The target is the LPS-assembly lipoprotein LptE from Hyphomicrobiales: MLSSKSWTSHTQSLLKLTSITLLGLALTGCGFRPLYGTSDQGSSILKSLAAIDVHAKNDSIGRELEFGLENVLAYDGTDAYQLVMTYERTTRNIVIEQDQEVTRKNLQLTVNFVLRESGTNKALFKSTAFSVVGYNLVDAPFANLMSKRDANKRAVAALYDDIRAQLAIYFQRQQKS

The starting minibinder is: SREEEIRMLEQKLRELDAFRAGERAMRAERAANGQDPDIDDPEDDEYLAKYERKVRAKLAALQ

The two are predicted to dock like this:
């Protein structure tokens, strides 16, 4: 009868296979990260960006900045950082007809921002971003209002990727130190 | 004619009132749904107020 001795040999082979499988699962058990550790740096940057609580002026442009950046940063409510923003908006008349009617304007939006550590209020990073968008004016006041509102939204939306990229570069540099 | 111009200017004021009423209704609907009602821009109110003053001045000059 060969059952008991053959059984212990099969048990050791099964344990070795189980150990190799468990080790392989442990190596991949942190999600779909690459094995070289660059996903750990990228994941840390993404977590830092998501921990930013955005603050701007309580007006239509400031609220667009807050909500749009919260989406782009994937805000998670951990609030390790505060992003304090101010903005300046200017318009310039580009085309003026003979009767002094303005038919086109350029809108420039300039945003100044400071990244602060929440616990200490220490300024960590300070920078700017700006955009320029155009809009037309017609002899229809409600259409002009809608065009201006659309231009404000386009000017804000043009800043999200730049602001996120600057913040991501800041956090990347902090990890290499 | 003068009467036609007066009716046209009065129509513009009614359209302005309808626009403002629509904006109030949209804010009320958003608030009722727990959404941010905040689409106001104080410069928009000033722009519409300037337009209203121009229409009312033209109407007064015809009467």
């Amino acid at each position: 009868m060969l059952s008991s001795k053959s059984w212990t040999s099969h048990t050791q082979s099964l344990l070795k296979l189980t150990s190799i499988t468990l080790l392989g699962l442990a190596l991949t058990g942190c999600g779909f990260r690459p094995l070289y550790g660059t996903s750990d740096q990228g994941s840390s940057i993404l977590k830092s960006l998501a921990a930013i609580d955005v603050h701007a002026k309580n007006d239509s442009i400031g609220r667009e900045l807050e909500f749009g950046l919260e989406n782009v940063l994937a805000y998670d409510g951990t609030d390790a950082y505060q992003l304090v923003m101010t903005y300046e908006r200017t318009t310039r008349n580009i085309v003026i007809e003979q009767d002094q009617e303005v038919t086109r304007k350029n809108l420039q939006l300039t945003v100044n921002f400071v990244l602060r550590e929440s616990g200490t209020n220490k300024a960590l990073f300070k920078s700017t971003a700006f955009s320029v968008v155009g809009y037309n004016l017609v002899d229809a006041p409600f259409a002009n209002l809608m065009s201006k509102r659309d231009a404000n939204k386009r000017a804000v939306a043009a800043l999200y990727d730049d602001i996120r990229a600057q913040l991501a570069i800041y956090f990347q540099r902090q990890q290499k130190s | 004619s003068r009467e036609e111009e007066i009716r046209m200017l009065e129509q513009k004021l009614r359209e302005l009132d309808a626009f403002r009423a629509g904006e109030r209704a949209m804010r009320a609907e958003r608030a009722a749904n727990g959404q941010d009602p905040d689409i106001d821009d104080p410069e928009d109110d000033e722009y519409l107020a300037k337009y209203e003053r121009k229409v009312r001045a033209k109407l007064a000059a015809l009467q």

All structures and binding outcomes here are computational predictions, with no experimental measurements behind them.

Problem 1. Is the binder's E15L/D38W/D44L variant predicted to bind worse than the starting design, which serves as the reference?

Solution. Yes, far worse. In the reference, D44 on helix 2 rests against the target's L145 and forms salt bridges with its K148 and R149. Loop residue D38 pairs with target R63, and E15 on helix 1 grazes target F142. The variant cannot be placed reliably. Trading three acids for hydrophobic side chains probably suits this basic surface poorly.

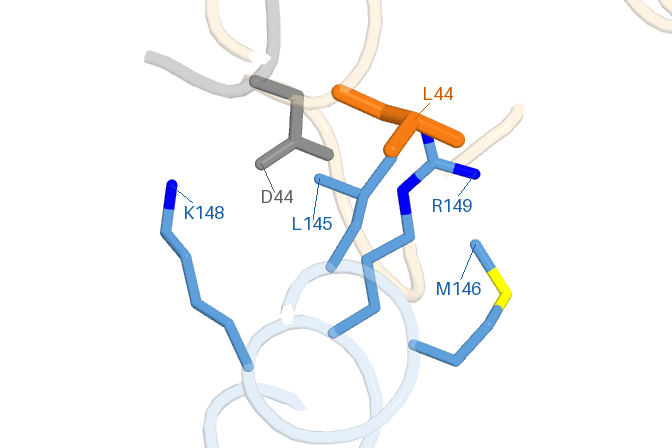
D44L is laid onto the earlier pose, with the old side chain gray, the new one orange, and target L145, M146, K148 and R149 blue. Only one of the repeated predictions is pictured each time, with dashes for its possible hydrogen bonds; the discussion ignores those that don't recur across predictions.

Problem 2. I'm curious: does D38I/E43D/Y51L leave the target bound more firmly than the reference does?

Solution. No, less firmly, by prediction. The mutations remove the charge facing target R63, shorten the helix 2 acid that reaches target R89 and K148, and replace the ring lying on target P141. With no dependable pose, their effects cannot be separated.

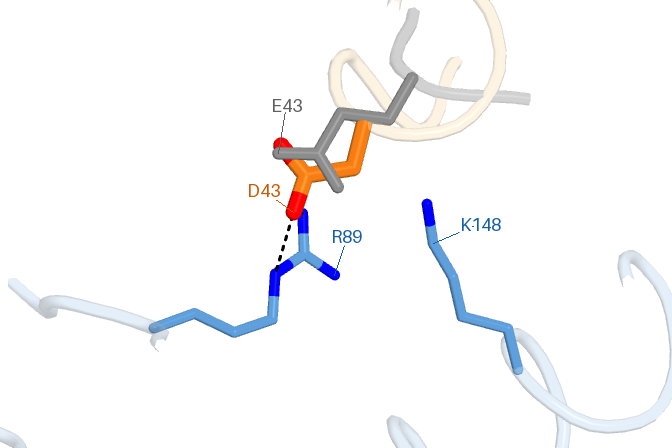
E43D is shown with target R89 and K148.

Problem 3. Say we put F19V/D40N into the binder. Gain, loss, or no real change in predicted binding?

Solution. Loss. F19 on helix 1 covers the target's F142, L145 and M146, while D40 on helix 2 only brushes its S60 and R63. Valine may be too short to cover that hydrophobic patch, but the variant's placement is uncertain and the lost charge could also matter.

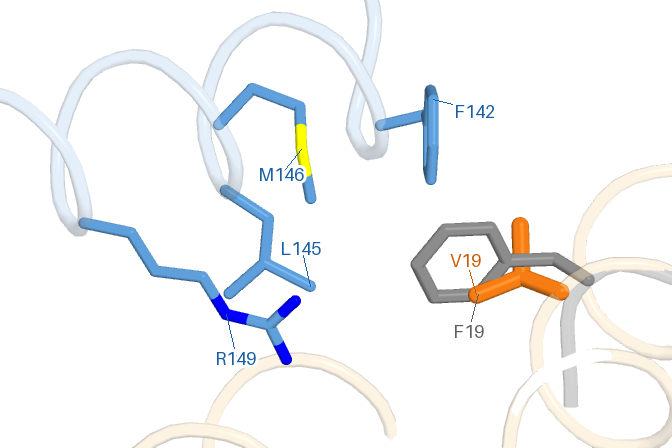
F19V is shown with target F142, L145, M146 and R149.

Problem 4. Is F19Y/D38E/D41Y predicted to bind worse than the reference?

Solution. Yes, it is worse. D41Y removes a helix 2 salt bridge to target K148, D38E lengthens the acid facing target R63, and F19Y adds a hydroxyl at the hydrophobic patch. No clear pose emerges to suggest which is responsible.

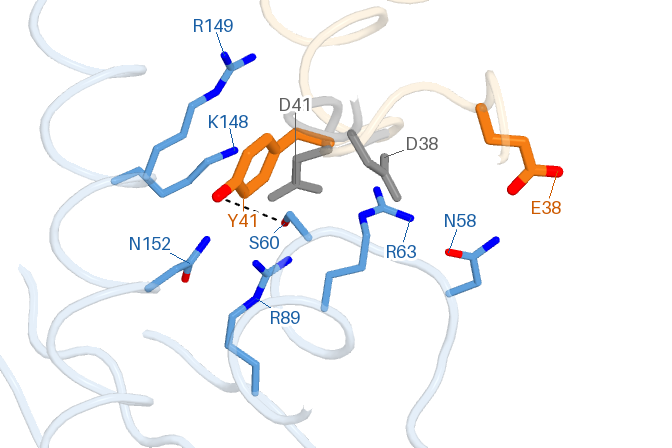
D41Y and D38E are shown with target residues including R63, R89, K148 and R149.

Problem 5. Would L16Y be expected to hold the target more firmly than the reference does?

Solution. No, less firmly. L16 on helix 1 sits against target F142. The larger, more polar tyrosine may fit poorly there, though the model offers no reliable pose to check this.

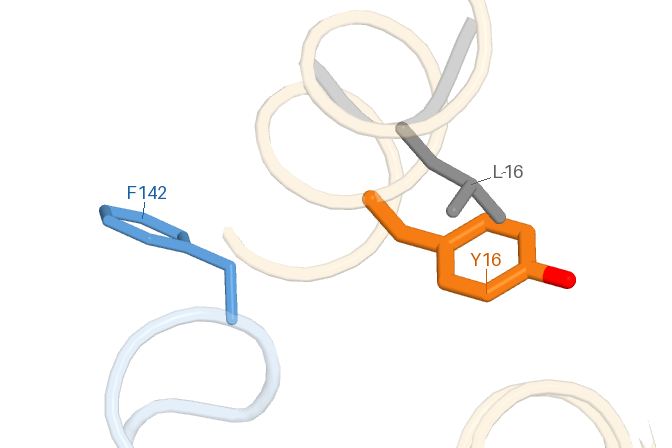
L16Y is shown with target F142.

Problem 6. Say we introduce I39E/Y51M. Gain, loss, or no real change in predicted binding?

Solution. A large gain, and this variant becomes the reference. The binder shifts position. Loop residue I39 had only grazed target R149, whereas E39 forms a salt bridge with the target's K57 and leans on its Y87, despite the like charge of target D59 nearby. M51 keeps the contact with target P141.

Elsewhere, binder G34 and Q35 engage target N58, binder R27 nears target R149, and binder D41 and L48 lose target K148 and F142, respectively. The new loop contacts plausibly explain the gain, but neither mutation can be credited alone.

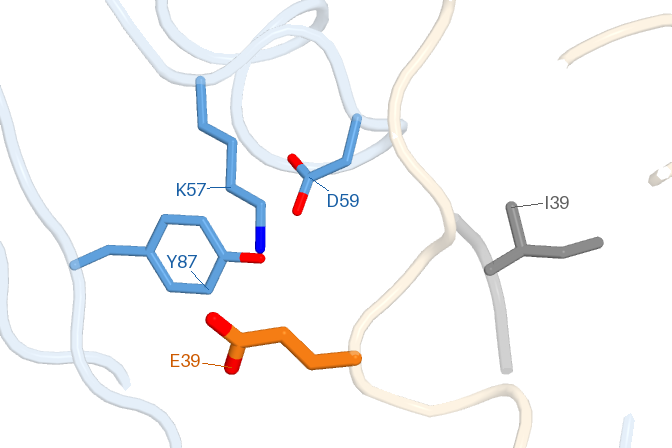
I39E is shown with target K57, D59 and Y87, the old binder laid onto the new pose.

Problem 7. Is F19Y/D36E/E39I predicted to bind worse than the reference?

Solution. No, it is better, and all three mutations carry forward. Y19 keeps the ring contacts with target F142 and L145. In the loop, E36 still lies against target K57 and N58 and keeps a backbone-to-backbone hydrogen bond with the latter, though the aspartate's additional bond is lost. I39 gives up the salt bridge, escapes the repulsion from target D59 and settles against target R89. Binder L48 regains target F142, and binder R27 is no longer close to target R149. Less repulsion and restored packing may both contribute.

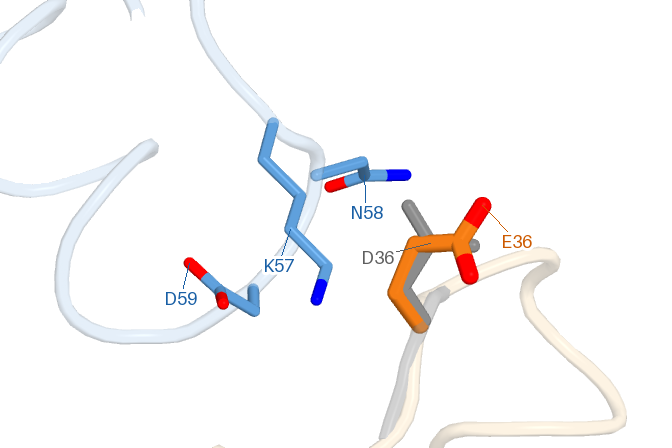
D36E is shown with target K57, N58 and D59.

Problem 8. I wonder whether E36T/D44W leaves the target bound more firmly than the reference does. What is predicted?

Solution. Far less firmly, with no trustworthy pose. Tryptophan puts a bulky neutral ring where D44 paired with target K148 and R149, and branched threonine may disturb the loop beside target K57 and N58. Either could be costly.

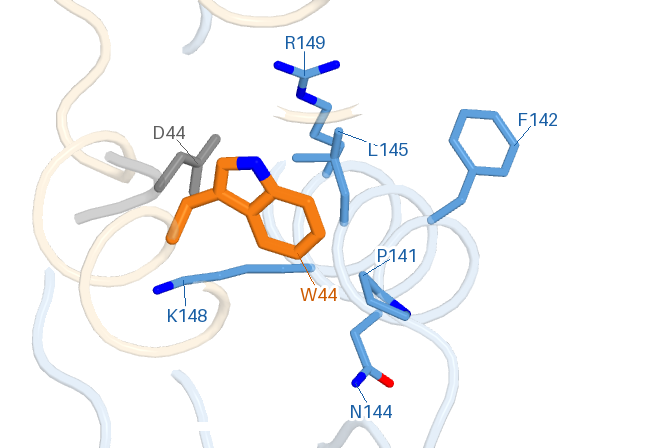
D44W is shown with target residues including L145, K148 and R149.

Problem 9. Suppose the binder carries E10Q/E29Q/I39V. Gain, loss, or no real change in predicted binding?

Solution. No real change, so the reference stays. Positions 10 and 29 on helix 1 make no lasting target contact before or after. V39 rests on target R89 as isoleucine did, suggesting that the extra carbon adds little.

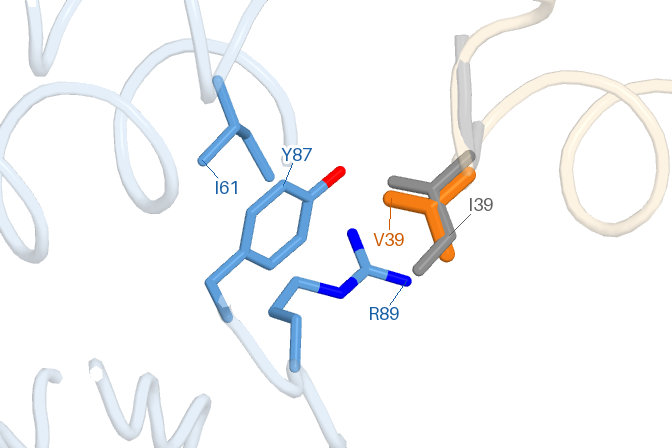
I39V is shown with target I61, Y87 and R89.

Problem 10. Is E36G predicted to bind worse than the reference?

Solution. Yes, far worse. The packing against target K57 and N58 and the backbone hydrogen bond give way to a faint touch on target N58. Glycine has the atoms for that bond, so the likely trouble is a missing side chain and a loop too flexible to hold them in place.

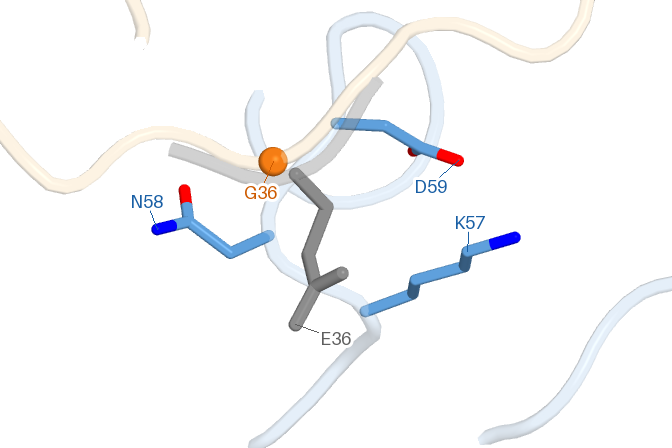
E36G is shown with target K57, N58 and D59.

Problem 11. Does Y47M hold the target more firmly than the reference in the model?

Solution. No, far less firmly. Y47 on helix 2 spans the target's P141 and L145 and hydrogen-bonds to its N144. Methionine keeps only the L145 contact. A flexible hydrophobic chain apparently cannot replace the broad ring and its hydrogen bonding.

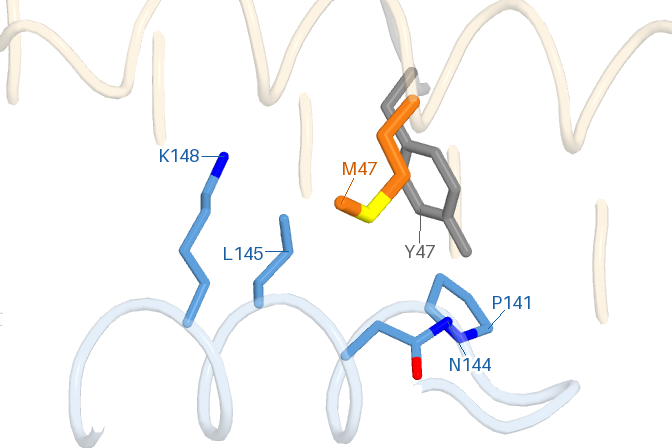
Y47M is shown with target P141, N144, L145 and K148.

Problem 12. Say we introduce Q35T/D38I/M51Q. Gain, loss, or no real change in predicted binding?

Solution. A large loss. In the reference loop, Q35 touches target N58 and hydrogen-bonds to target R63, while D38 now bonds to the side chain and backbone of target S60. Threonine has less reach, isoleucine's side chain cannot hydrogen-bond, and Q51 is a more polar partner for target P141. Any of these might contribute, and the variant's pose is unresolved.

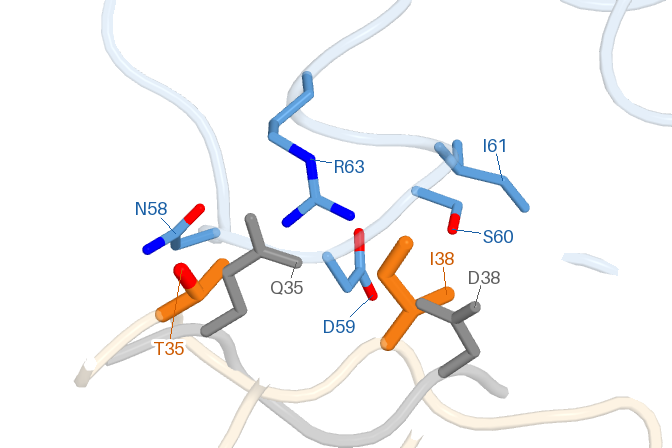
D38I and Q35T are laid onto the earlier pose with target residues including N58, S60 and R63.

Problem 13. Is Q35A predicted to bind worse than the reference?

Solution. Yes, far worse, and the binder no longer docks convincingly. This single mutation isolates Q35. Its packing against target N58 and R63 and its hydrogen bond to the latter probably anchor the loop, which alanine's methyl group is too small and nonpolar to do.

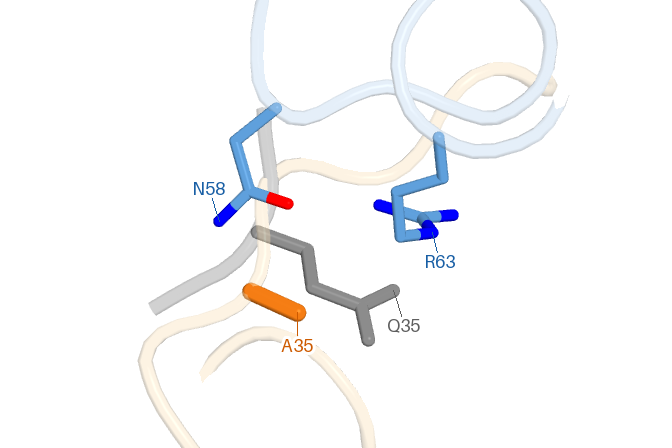
Q35A is laid onto the earlier pose with target N58 and R63.

Problem 14. I'm curious whether E23A/D44N gives a firmer predicted hold than the reference. Does it?

Solution. No, a far weaker one. A23 on helix 1 loses the salt bridge to target R149. N44 still touches target L145, but a hydrogen bond to target K148 replaces both its salt bridges. Binder E15, L16 and L48 also leave target F142, with L16 moving onto target P141. The lost charge pairing is a likely cause, though neither mutation is isolated.

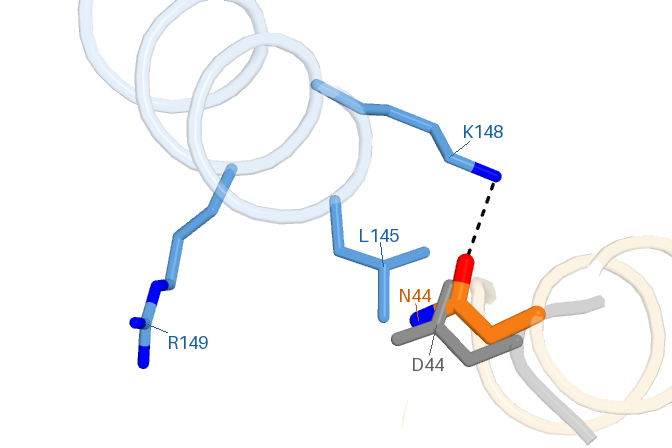
D44N is shown with target L145, K148 and R149.

Problem 15. Suppose we make E36L/Y47V. Gain, loss, or no real change in predicted binding?

Solution. A large loss. L36 preserves the glutamate's packing and backbone bond, whereas V47 loses target P141 and N144 and retains only L145. Binder E43 loses target R89, and binder M51 picks up target F142 as E15 leaves it. The resemblance to Y47M points to position 47, without proving E36L harmless.

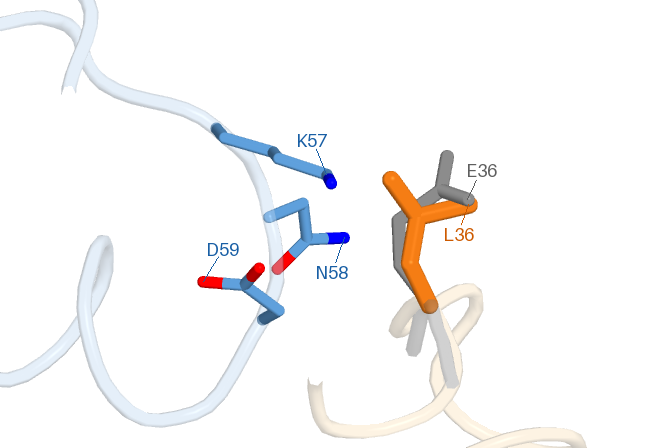
E36L is shown with target K57, N58 and D59.

Problem 16. Is E23M/A25E predicted to bind worse than the reference?

Solution. No, it is equivalent, and the reference stays. M23 trades the salt bridge to target R149 for packing against target L145, while position 25, also on helix 1, has no stable contact either way. Binder Y19 loses target L145, binder E15 and L16 leave target F142, and L16 meets target P141. The E23 bridge thus seems replaceable. That casts suspicion on D44N in trial 14, although methionine may compensate where alanine cannot.

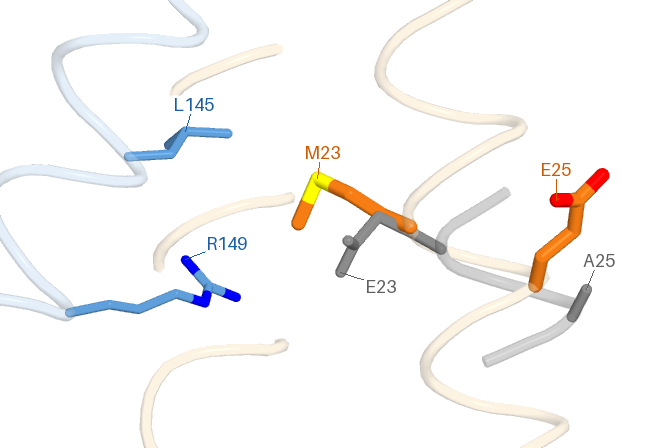
E23M and A25E are shown with target L145 and R149.

Problem 17. Would Y19Q/E36N/D38W be expected to hold the target more firmly than the reference does?

Solution. No, far less firmly. The mutations remove the ring covering target F142 and L145, shorten the side chain beside target K57 and N58, and put bulk where aspartate bonded to target S60. No reliable pose remains, and the cost may be shared.

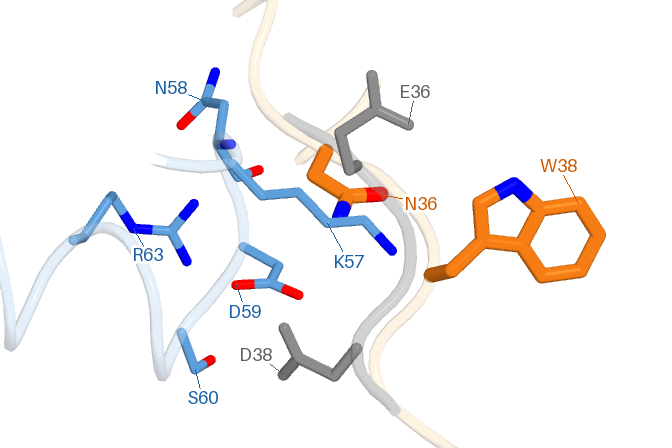
E36N and D38W are laid onto the earlier pose with target residues including K57, N58 and S60.

Problem 18. Say we put M51Y into the binder. Gain, loss, or no real change in predicted binding?

Solution. Gain, and this variant becomes the reference. Both side chains reach from helix 2 to target P141, and the only other change is that binder E15 leaves target F142, so the contacts alone do not explain the result. A flat aromatic ring may stack against proline better than methionine does, which also suggests that Y51M did not drive the gain in trial 6.

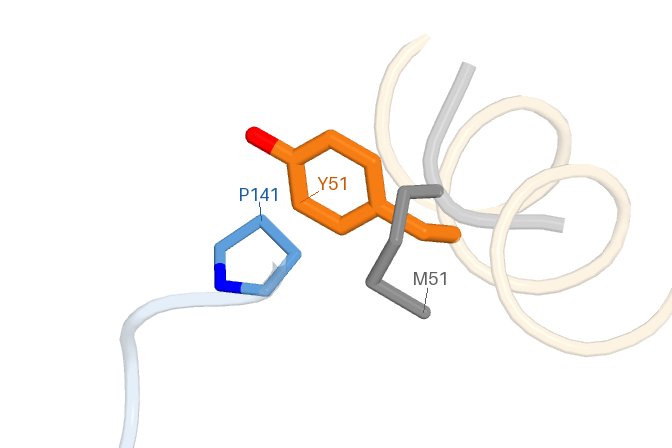
M51Y is shown with target P141.

Problem 19. Is P37D/E43Y predicted to bind worse than the reference?

Solution. Yes, far worse, and its placement is uncertain. E43Y removes the acid bridging target R89 and K148. P37 only skims target K57 and D59, but aspartate could loosen the loop and repel D59. The trial does not distinguish these explanations.

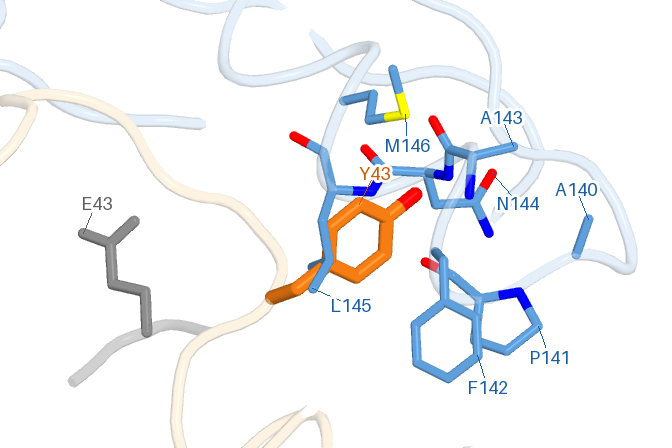
E43Y is laid onto the earlier pose with target residues A140 through M146.

The best design overall comes from trial 18: SREEEIRMLEQKLRELDAYRAGERAMRAERAANGQEPDIDDPEDDEYLAKYERKVRAKLAALQ

It is predicted to bind far better than the start, with a confidently modelled interface. Because positions 39 and 51 return to their original residues, it differs only by F19Y/D36E, two mutations never tried singly.

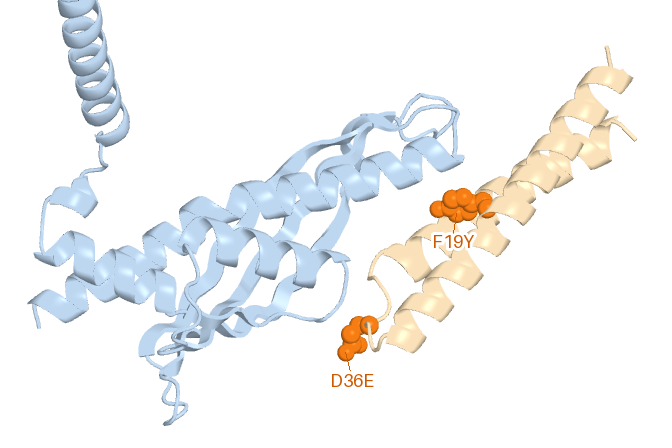
The final complex has the target in pale blue, the binder in pale orange, and side chains that differ from the start as orange spheres.

The predictions favor a binder that covers the target's P141, F142 and L145 with rings and leucines. Binder Y47 has strong support and also hydrogen-bonds to target N144. Tyrosine is preferred over methionine at 51, and leucine over tyrosine at 16. Binder L48 and Y19 complete the cover, with Y19 also bonding to target R149 in the final model.

They also favor helix 2 acids facing the target's R89, K148 and R149. Binder D40, E43 and D44 supply these salt bridges, although their support comes from combined mutations. In the loop, the favored features are glutamine at 35, a side chain such as glutamate at 36 that packs while the backbone bonds to target N58, and probably aspartate at 38 for target S60. Binder positions 10, 23, 25, 29 and 39 show some latitude. The predictions argue against alanine at 35, glycine at 36, losing the ring at 47 and, less directly, bulky hydrophobic residues at 38 or neutral ones at 43 and 44.